Design review of a nanobody against a CBS domain-containing protein

Target, a CBS domain-containing protein from Pseudomonadota: MHRINEIMSRDVVHVAPSDSIRHAAELMARFDVGALPVCRDIRLIGMITDRDIAVRAVSAGKTPDTKVHEVASGPIEWCFDDDQIDDVQTFMADAQLRRMPVVDHDKRLVGMLSIGDLATRTDGPSRDEVANTLESVSQPRRS

Starting nanobody (VHH, 112 residues): EVQLVESGGGLVQAGGSLRLSCVASGIIVSSRVMAWYRQPPGNERDWVATISYWTTKYADSVKGRFTVSRDNAKNTLYLQMNSLEPEDTATYYCWDLNNDIWGQGTLVTVSS

The predicted pose of the binder on its target:
């Protein structure tokens, strides 16, 4: 009821650091996502976003065969599957995050949390906080 | 270079207490998600405790007996272990989850 594993998406698509950014972009298109977790042996080591590809690869003249590890962001933010929903929701609003990887205590990727997952929650006291989070992450970024 | 060095292990009788230290260099402990793991003889590593951005969590087997804390001045993570049981016998490791760096471990033996 109050933990991330109760609302997270368990069907998680990820990439390896040795995968190409072409492969990452193909998965983003196929699954309609702007970010993918980067894992080594299912353990979370980073994230790659469509912005990373545009800004760090395409703008620098890198090819689609470029490896994910050359482009991916790190260090990254994550939450644990047993974290409290309210704590994570507050953090996402403050950090303006729309998606967050979810790990177990071995840092194995076990899920993905989106603002949509928070918004579909039916329990009462966090509804105002979800609305604030959606408002915050929906605003255009100034930088 | 990032290094984590555990110490404070040893032989202790059941019911006793022990405090483990993890001294860090190359990182600032207070800015990291840090954990303690243990590896009992002949077994896989088990999670013990994690200190995260907003809370500290413990495995059910140690909850109420073990406490994680930090000393920012000494850049050190601690594990206070009370009411020790023979099943707590293991090599204890600290782990920087942000950098995926492990210490070399310190052995704790709990005798009956």
């Amino acid at each position: 009821m109050h933990r991330i594993n109760e609302i997270m998406s368990r069907d998680v698509v990820h990439v390896a650091p040795s995968d190409s950014i072409r492969h990452a972009a193909e998965l983003m298109a196929r699954f309609d996502v702007g970010a993918l977790p980067v894992c080594r042996d299912i353990r979370l080591i980073g994230m790659i976003t469509d912005r990373d590809i545009a800004v760090r690869a395409v703008s620098a003249g890198k090819t689609p065969d470029t490896k994910v590890h050359e482009v991916a962001s790190g260090p990254i933010e994550w939450c644990f599957d047993d974290d409290q929903i309210d704590d994570v929701q507050t953090f996402m609003a403050d950090a303006q995050l729309r998606r967050m990887p979810v790990v177990d205590h071995d840092k194995r990727l076990v899920g993905m949390l989106s603002i949509g997952d928070l918004a579909t929650r039916t329990d009462g006291p966090s509804r105002d906080e979800v609305a604030n989070t959606l408002e915050s992450v929906s605003q255009p970024r100034r930088s | 270079e990032v290094q984590l060095v555990e110490s404070g292990g040893g032989l202790v009788q059941a019911g006793g207490s022990l405090r483990l230290s993890c001294v860090a260099s190359g990182i600032i402990v207070s800015s990291r998600v840090m954990a303690w793991y243990r590896q009992p003889p002949g077994n896989e590593r088990d999670w013990v405790a994690t200190i995260s951005y907003w809370t500290t969590k413990y495995a059910d087997s140690v909850k109420g007996r073990f406490t994680v804390s930090r000393d920012n001045a000494k850049n050190t993570l601690y594990l206070q272990m009370n009411s020790l049981e023979p099943e707590d016998t293991a090599t204890y490791y600290c782990w920087d989850l942000n950098n995926d760096i492990w210490g070399q471990g310190t052995l704790v033996t709990v005798s009956s």

The site combines loop residues, notably Trp78, Phe80, Asp82, Asp83 and His105 to Lys107, with a helix carrying Asp87, Val88 and Phe91 and a strand carrying Arg43. The binder covers the target's Trp78 and Phe80 with Val33 (CDR1), Thr50 (CDR2), Leu97 and Asn98 (both CDR3). In CDR2, Trp54 lies against the target helix and Lys57 pairs with Asp82 and Asp83. The binder's Tyr37, Trp47 and Trp95 meet the target's His105 loop.

Residues are numbered sequentially along each chain, not by an antibody scheme. Nothing here has been measured: all structures and effects on binding are a model's predictions.

1. If the binder's leucine 97 is swapped to arginine, it is predicted to bind far less strongly than the starting design. Leu97 rests against the target's Trp78 and Phe80 and makes a backbone hydrogen bond to Lys107. The mutant cannot be placed reliably, so its contacts are unknown, but a charged group is probably costly to bury against these rings. Leucine stays.

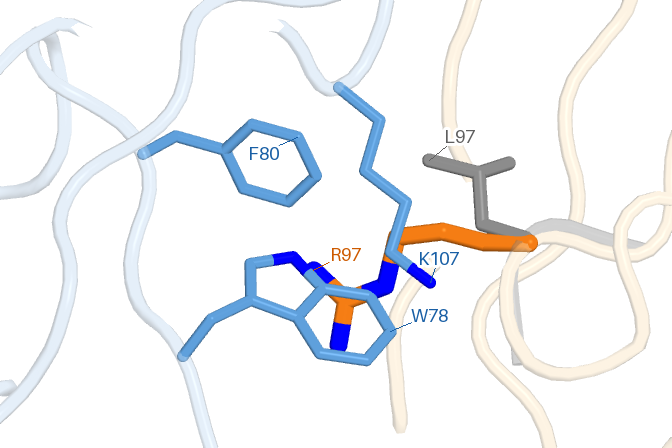
Leucine 97 (gray) to arginine (orange), overlaid on the earlier pose, with target Trp78, Phe80 and Lys107 in blue. Throughout, dashed lines are the polar contacts of just the one model drawn; the discussion ignores those that don't recur across predictions.

2. For leucine 97 to phenylalanine, the affinity prediction is a steep decline from the starting design. Again no trustworthy pose shows what replaces leucine's contacts with the target's Trp78 and Phe80. Being hydrophobic is apparently not enough, and a broad, rigid ring may not fit here. The swap is dropped.

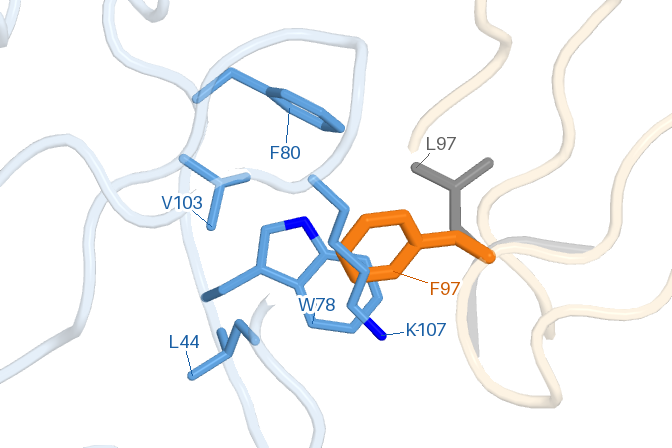
Leucine 97 to phenylalanine, overlaid on the earlier pose, among target Leu44, Trp78, Phe80, Val103 and Lys107.

3. Leucine 97 to methionine, compared with the starting design, is predicted to enhance affinity. Met97 keeps the packing against the target's Trp78 and Phe80 and the backbone hydrogen bond to Lys107, and now also lies against Lys107. An uncharged, flexible chain plausibly follows this surface better than branched leucine or a stiff ring. This becomes the best design so far.

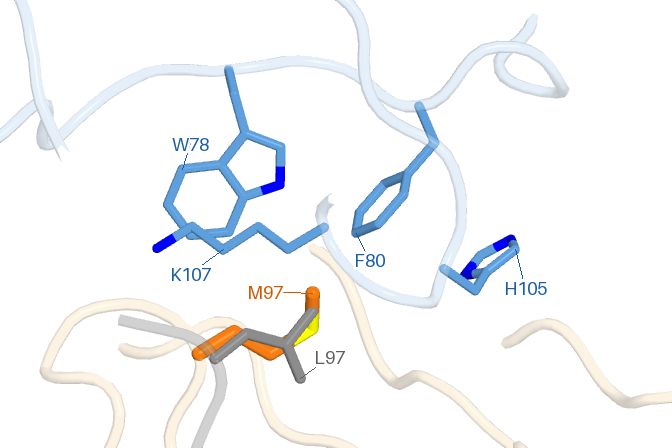
Leucine 97 to methionine, with target Trp78, Phe80, His105 and Lys107.

4. The binder with serine 52 to glycine is expected to bind less avidly than the best design so far. Ser52, in CDR2, only grazes the target's Phe80, and glycine makes no lasting contact. The binder's Lys57 also loses its packing against Asp82 and Asp83, which suggests that glycine loosens the loop. Serine is retained.

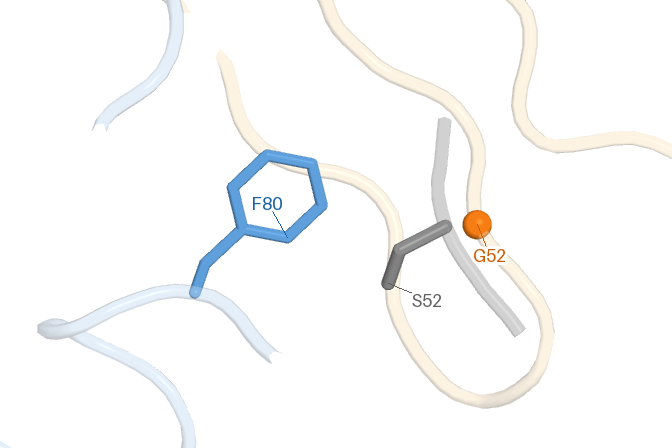
Serine 52 to glycine, beside target Phe80.

5. The calculations indicate that tyrosine 53 to valine with tryptophan 95 to phenylalanine is about neutral toward complex formation. In CDR2, Tyr53 brushes the target's Ile76 and Glu77, whereas Val53 packs against Phe91. Trp95 lies on the target's Arg43 and Asp106, while the smaller Phe95 hardly reaches Arg43. Elsewhere the binder's Trp54 gains contact with Cys79 and its Asp100 a salt bridge to Lys107, but its Tyr37 and Thr50 lose hydrogen bonds to Asp106 and His105, respectively. Gains and losses may cancel, and neither swap is kept.

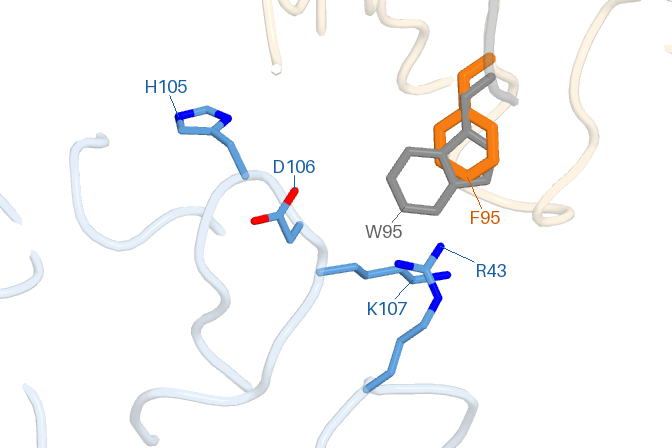
Tryptophan 95 to phenylalanine, with target Arg43, His105, Asp106 and Lys107.

6. If lysine 57 is swapped to tyrosine, the binder is predicted to bind more strongly than the best design so far. Lys57 forms salt bridges with the target's Asp82 and Asp83 and touches His105. Tyr57 instead packs against Asp82 and His105 and hydrogen-bonds to Asp83, while the binder's Tyr37 loses its bond to the Asp106 backbone. A ring may be worth more here than ion pairs, whose partners must shed water to meet. Tyr57 is carried forward with Met97.

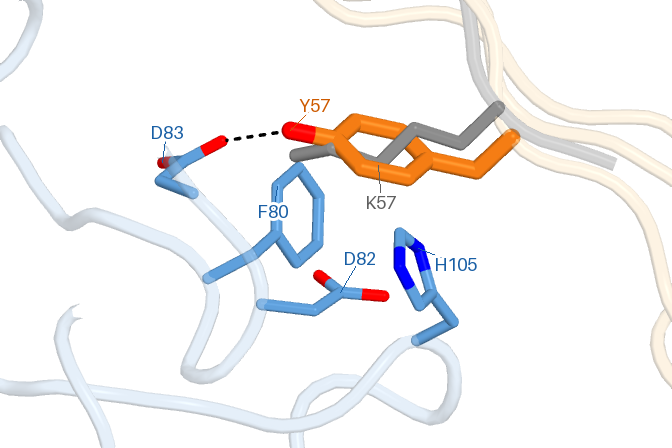
Lysine 57 to tyrosine, with target Phe80, Asp82, Asp83 and His105.

7. For tyrosine 57 to glutamate, predicted affinity falls far below that of the best design so far. No dependable pose emerges. The swap removes the ring that lies on the target's Asp82 and His105, and would put a negative charge beside two aspartates, so repulsion is a likely contributor. Tyrosine stays.

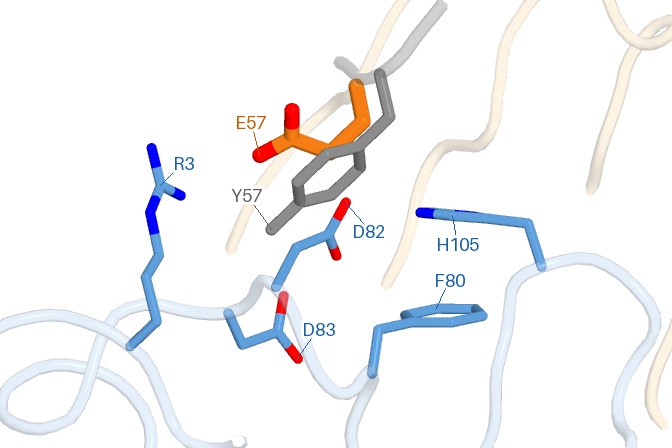
Tyrosine 57 to glutamate, with target Arg3, Phe80, Asp82, Asp83 and His105.

8. Tyrosine 57 to asparagine, compared with the best design so far, is predicted to reduce affinity. Asn57 still touches the target's His105 but loses Asp82 and Asp83, probably because it is too short to span them. New contacts from the binder's Trp54 to Cys79 and Asp83, and from its Asp100 to Arg43, do not make up the difference. The swap is set aside.

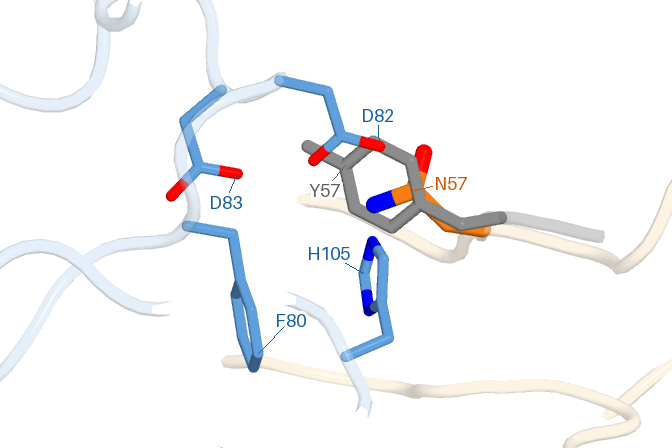
Tyrosine 57 to asparagine, with target Phe80, Asp82, Asp83 and His105.

9. The binder with tyrosine 57 to threonine and asparagine 98 to aspartate is expected to bind far less avidly than the best design so far. Its placement is too uncertain to yield contacts. Threonine gives up the ring at 57, and aspartate adds a charge where Asn98 meets the target's Trp78. Either could be responsible, and both are dropped.

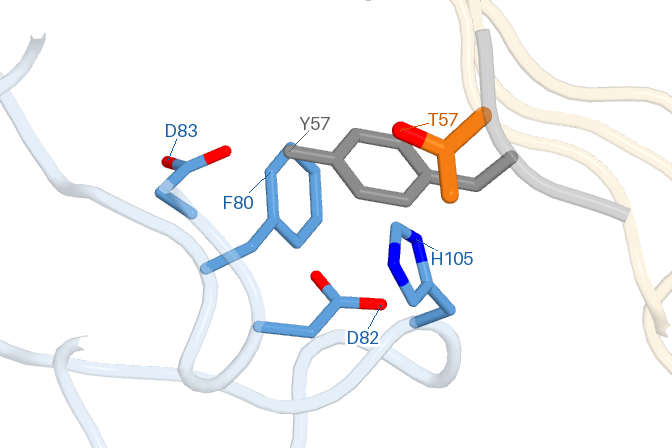
Tyrosine 57 to threonine, with target Phe80, Asp82, Asp83 and His105.

10. The calculations indicate that tryptophan 54 to leucine with tyrosine 57 to phenylalanine favors complex formation relative to the best design so far. Leu54 keeps tryptophan's contacts with the target's Asp87 and Phe91 but not those with Asp83 and Val88. Phe57 loses the hydrogen bond to Asp83, yet packs against Phe80 and Asp83 as well as Asp82 and His105. That broader packing may explain the gain, though this mutant cannot separate the two swaps. Both are carried forward.

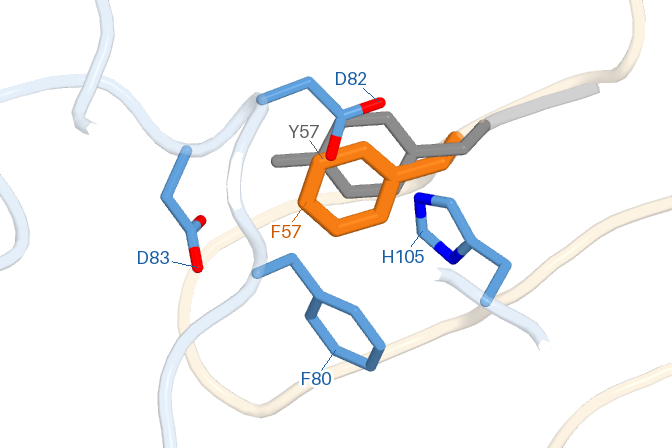
Tyrosine 57 to phenylalanine, with target Phe80, Asp82, Asp83 and His105.

11. If serine 30 is swapped to arginine and phenylalanine 57 to tyrosine, the binder is predicted to bind less strongly than the best design so far. Position 30, in CDR1, has no stable target contact with either side chain. Tyr57 trades packing against the target's Asp83 for a hydrogen bond to it. This is the visible change, but an effect of the arginine cannot be excluded. Neither swap is kept.

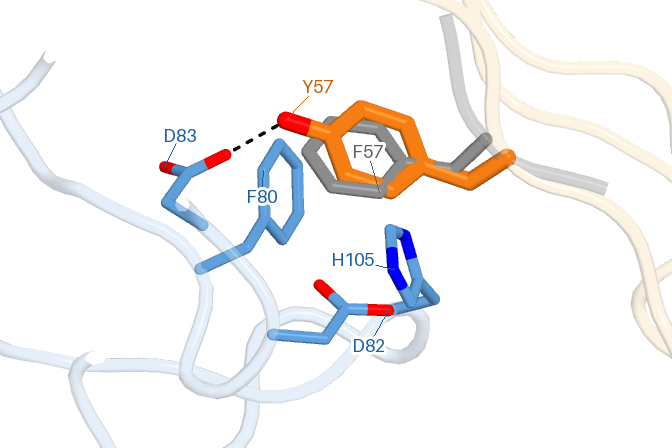
Phenylalanine 57 to tyrosine, with target Phe80, Asp82, Asp83 and His105.

12. For asparagine 99 to aspartate, predicted affinity shows no real departure from the best design so far. This CDR3 position does not engage the target before or after, which may be why the charge is tolerated. The binder's Tyr53, which by now rests on the target's Phe91, loses that contact at no evident cost. Asparagine stays.

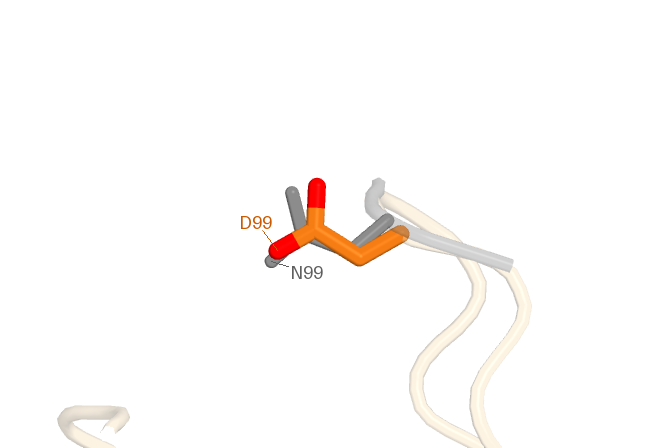
Asparagine 99 to aspartate, with no target residue near enough to draw.

13. Leucine 54 to glycine, compared with the best design so far, is predicted to reduce affinity sharply. Leu54 packs against the target's Asp87 and Phe91, whereas glycine holds neither, and the binder's Tyr53 also leaves Phe91. The helix seems to need a substantial hydrophobic partner, and added loop flexibility may compound the loss. Leucine is retained.

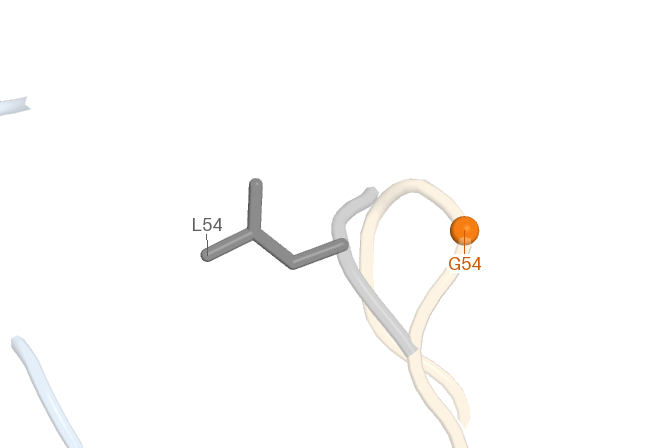
Leucine 54 to glycine, with the earlier binder overlaid on the new pose and no target residue near enough to draw.

14. The binder with serine 31 to glycine and phenylalanine 57 to tyrosine is expected to bind less avidly than the best design so far. Neither residue at 31, in CDR1, makes a persistent target contact. Tyr57 keeps all of phenylalanine's packing partners and adds a hydrogen bond to the target's Asp83, so the contacts do not explain the decline. The mutant is dropped.

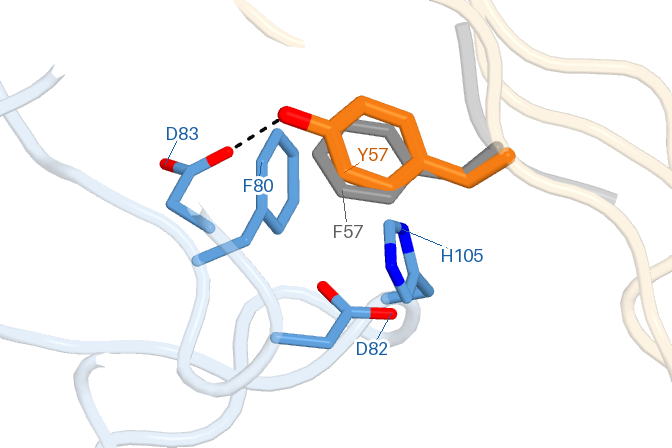
Phenylalanine 57 to tyrosine, beside target Phe80, Asp82, Asp83 and His105.

15. The calculations indicate that valine 33 to threonine with phenylalanine 57 to tyrosine disfavors complex formation relative to the best design so far. Thr33, similar in shape to valine, still sits on the target's Trp78 and Phe80. Tyr57 again exchanges packing against Asp83 for a hydrogen bond. Each swap brings a hydroxyl into the interface, and stripping water from either could be the cost. Neither is kept.

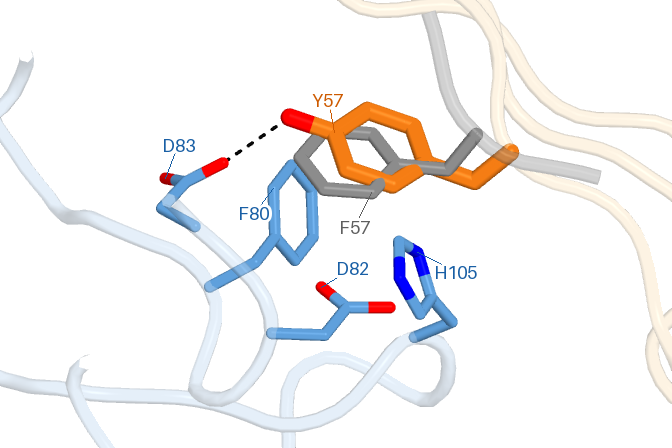
Phenylalanine 57 to tyrosine, among target Phe80, Asp82, Asp83 and His105.

16. If tyrosine 53 is swapped to asparagine, the binder is predicted to bind about as strongly as the best design so far. Tyr53 leans on the target's Phe91, while Asn53 finds no regular partner. That contact appears dispensable, perhaps because the binder's Leu54 also covers Phe91. Tyrosine stays.

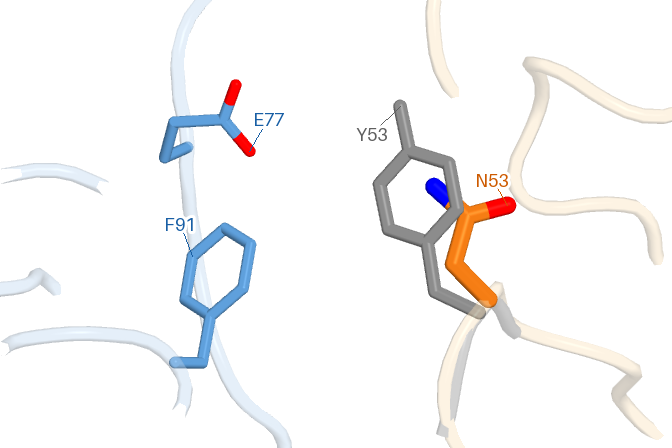
Tyrosine 53 to asparagine, with target Glu77 and Phe91.

17. For serine 31 to glycine alone, predicted affinity is about level with the best design so far. Position 31 remains without a stable contact. The binder's Tyr53 gains a hydrogen bond to the target's Trp78 backbone, while its Arg45 approaches the target's similarly charged Arg43. The swap is not kept, but its neutrality points to Tyr57 as the cause of the decline in mutant 14, possibly because burying the hydroxyl costs more than its hydrogen bond returns.

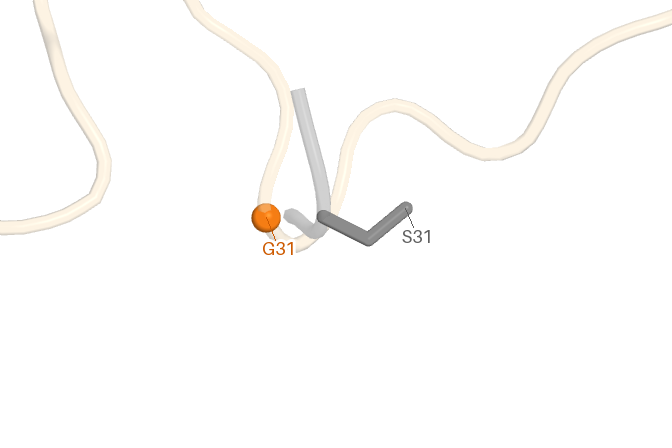
Serine 31 to glycine, with no target residue near enough to draw.

The best design overall is mutant 10, which differs from the start by tryptophan 54 to leucine, lysine 57 to phenylalanine and leucine 97 to methionine. It is predicted to bind far better than the starting design, and its interface is modelled with moderate confidence.

Final nanobody: EVQLVESGGGLVQAGGSLRLSCVASGIIVSSRVMAWYRQPPGNERDWVATISYLTTFYADSVKGRFTVSRDNAKNTLYLQMNSLEPEDTATYYCWDMNNDIWGQGTLVTVSS

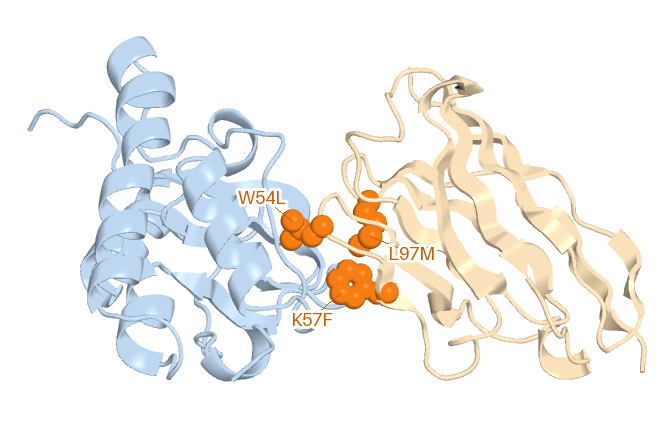
The whole final complex, with the target pale blue, the binder pale orange and the side chains that differ from the start as orange spheres.

The predictions favor uncharged, hydrophobic side chains at three binder positions, despite the site's many aspartates. At 97, against the target's Trp78, Phe80 and Lys107, they prefer flexible methionine to leucine and strongly disfavor arginine and phenylalanine. At 57, facing Phe80, Asp82, Asp83 and His105, they favor an aromatic ring, with phenylalanine ahead of tyrosine and tyrosine ahead of lysine, asparagine and especially glutamate. At 54 they favor enough bulk to cover Asp87 and Phe91: leucine serves and glycine does not, though leucine is never compared with tryptophan on its own.

The binder's Val33, Tyr37, Trp47, Thr50, Trp95 and Asn98 complete the modelled interface, but none is varied alone. Positions 31, 53 and 99 tolerate the swaps tried. The predictions argue against glycine at 52 or 54, negative charge facing the target's Asp82 and Asp83, and choosing a side chain at 57 merely because it offers a salt bridge or hydrogen bond.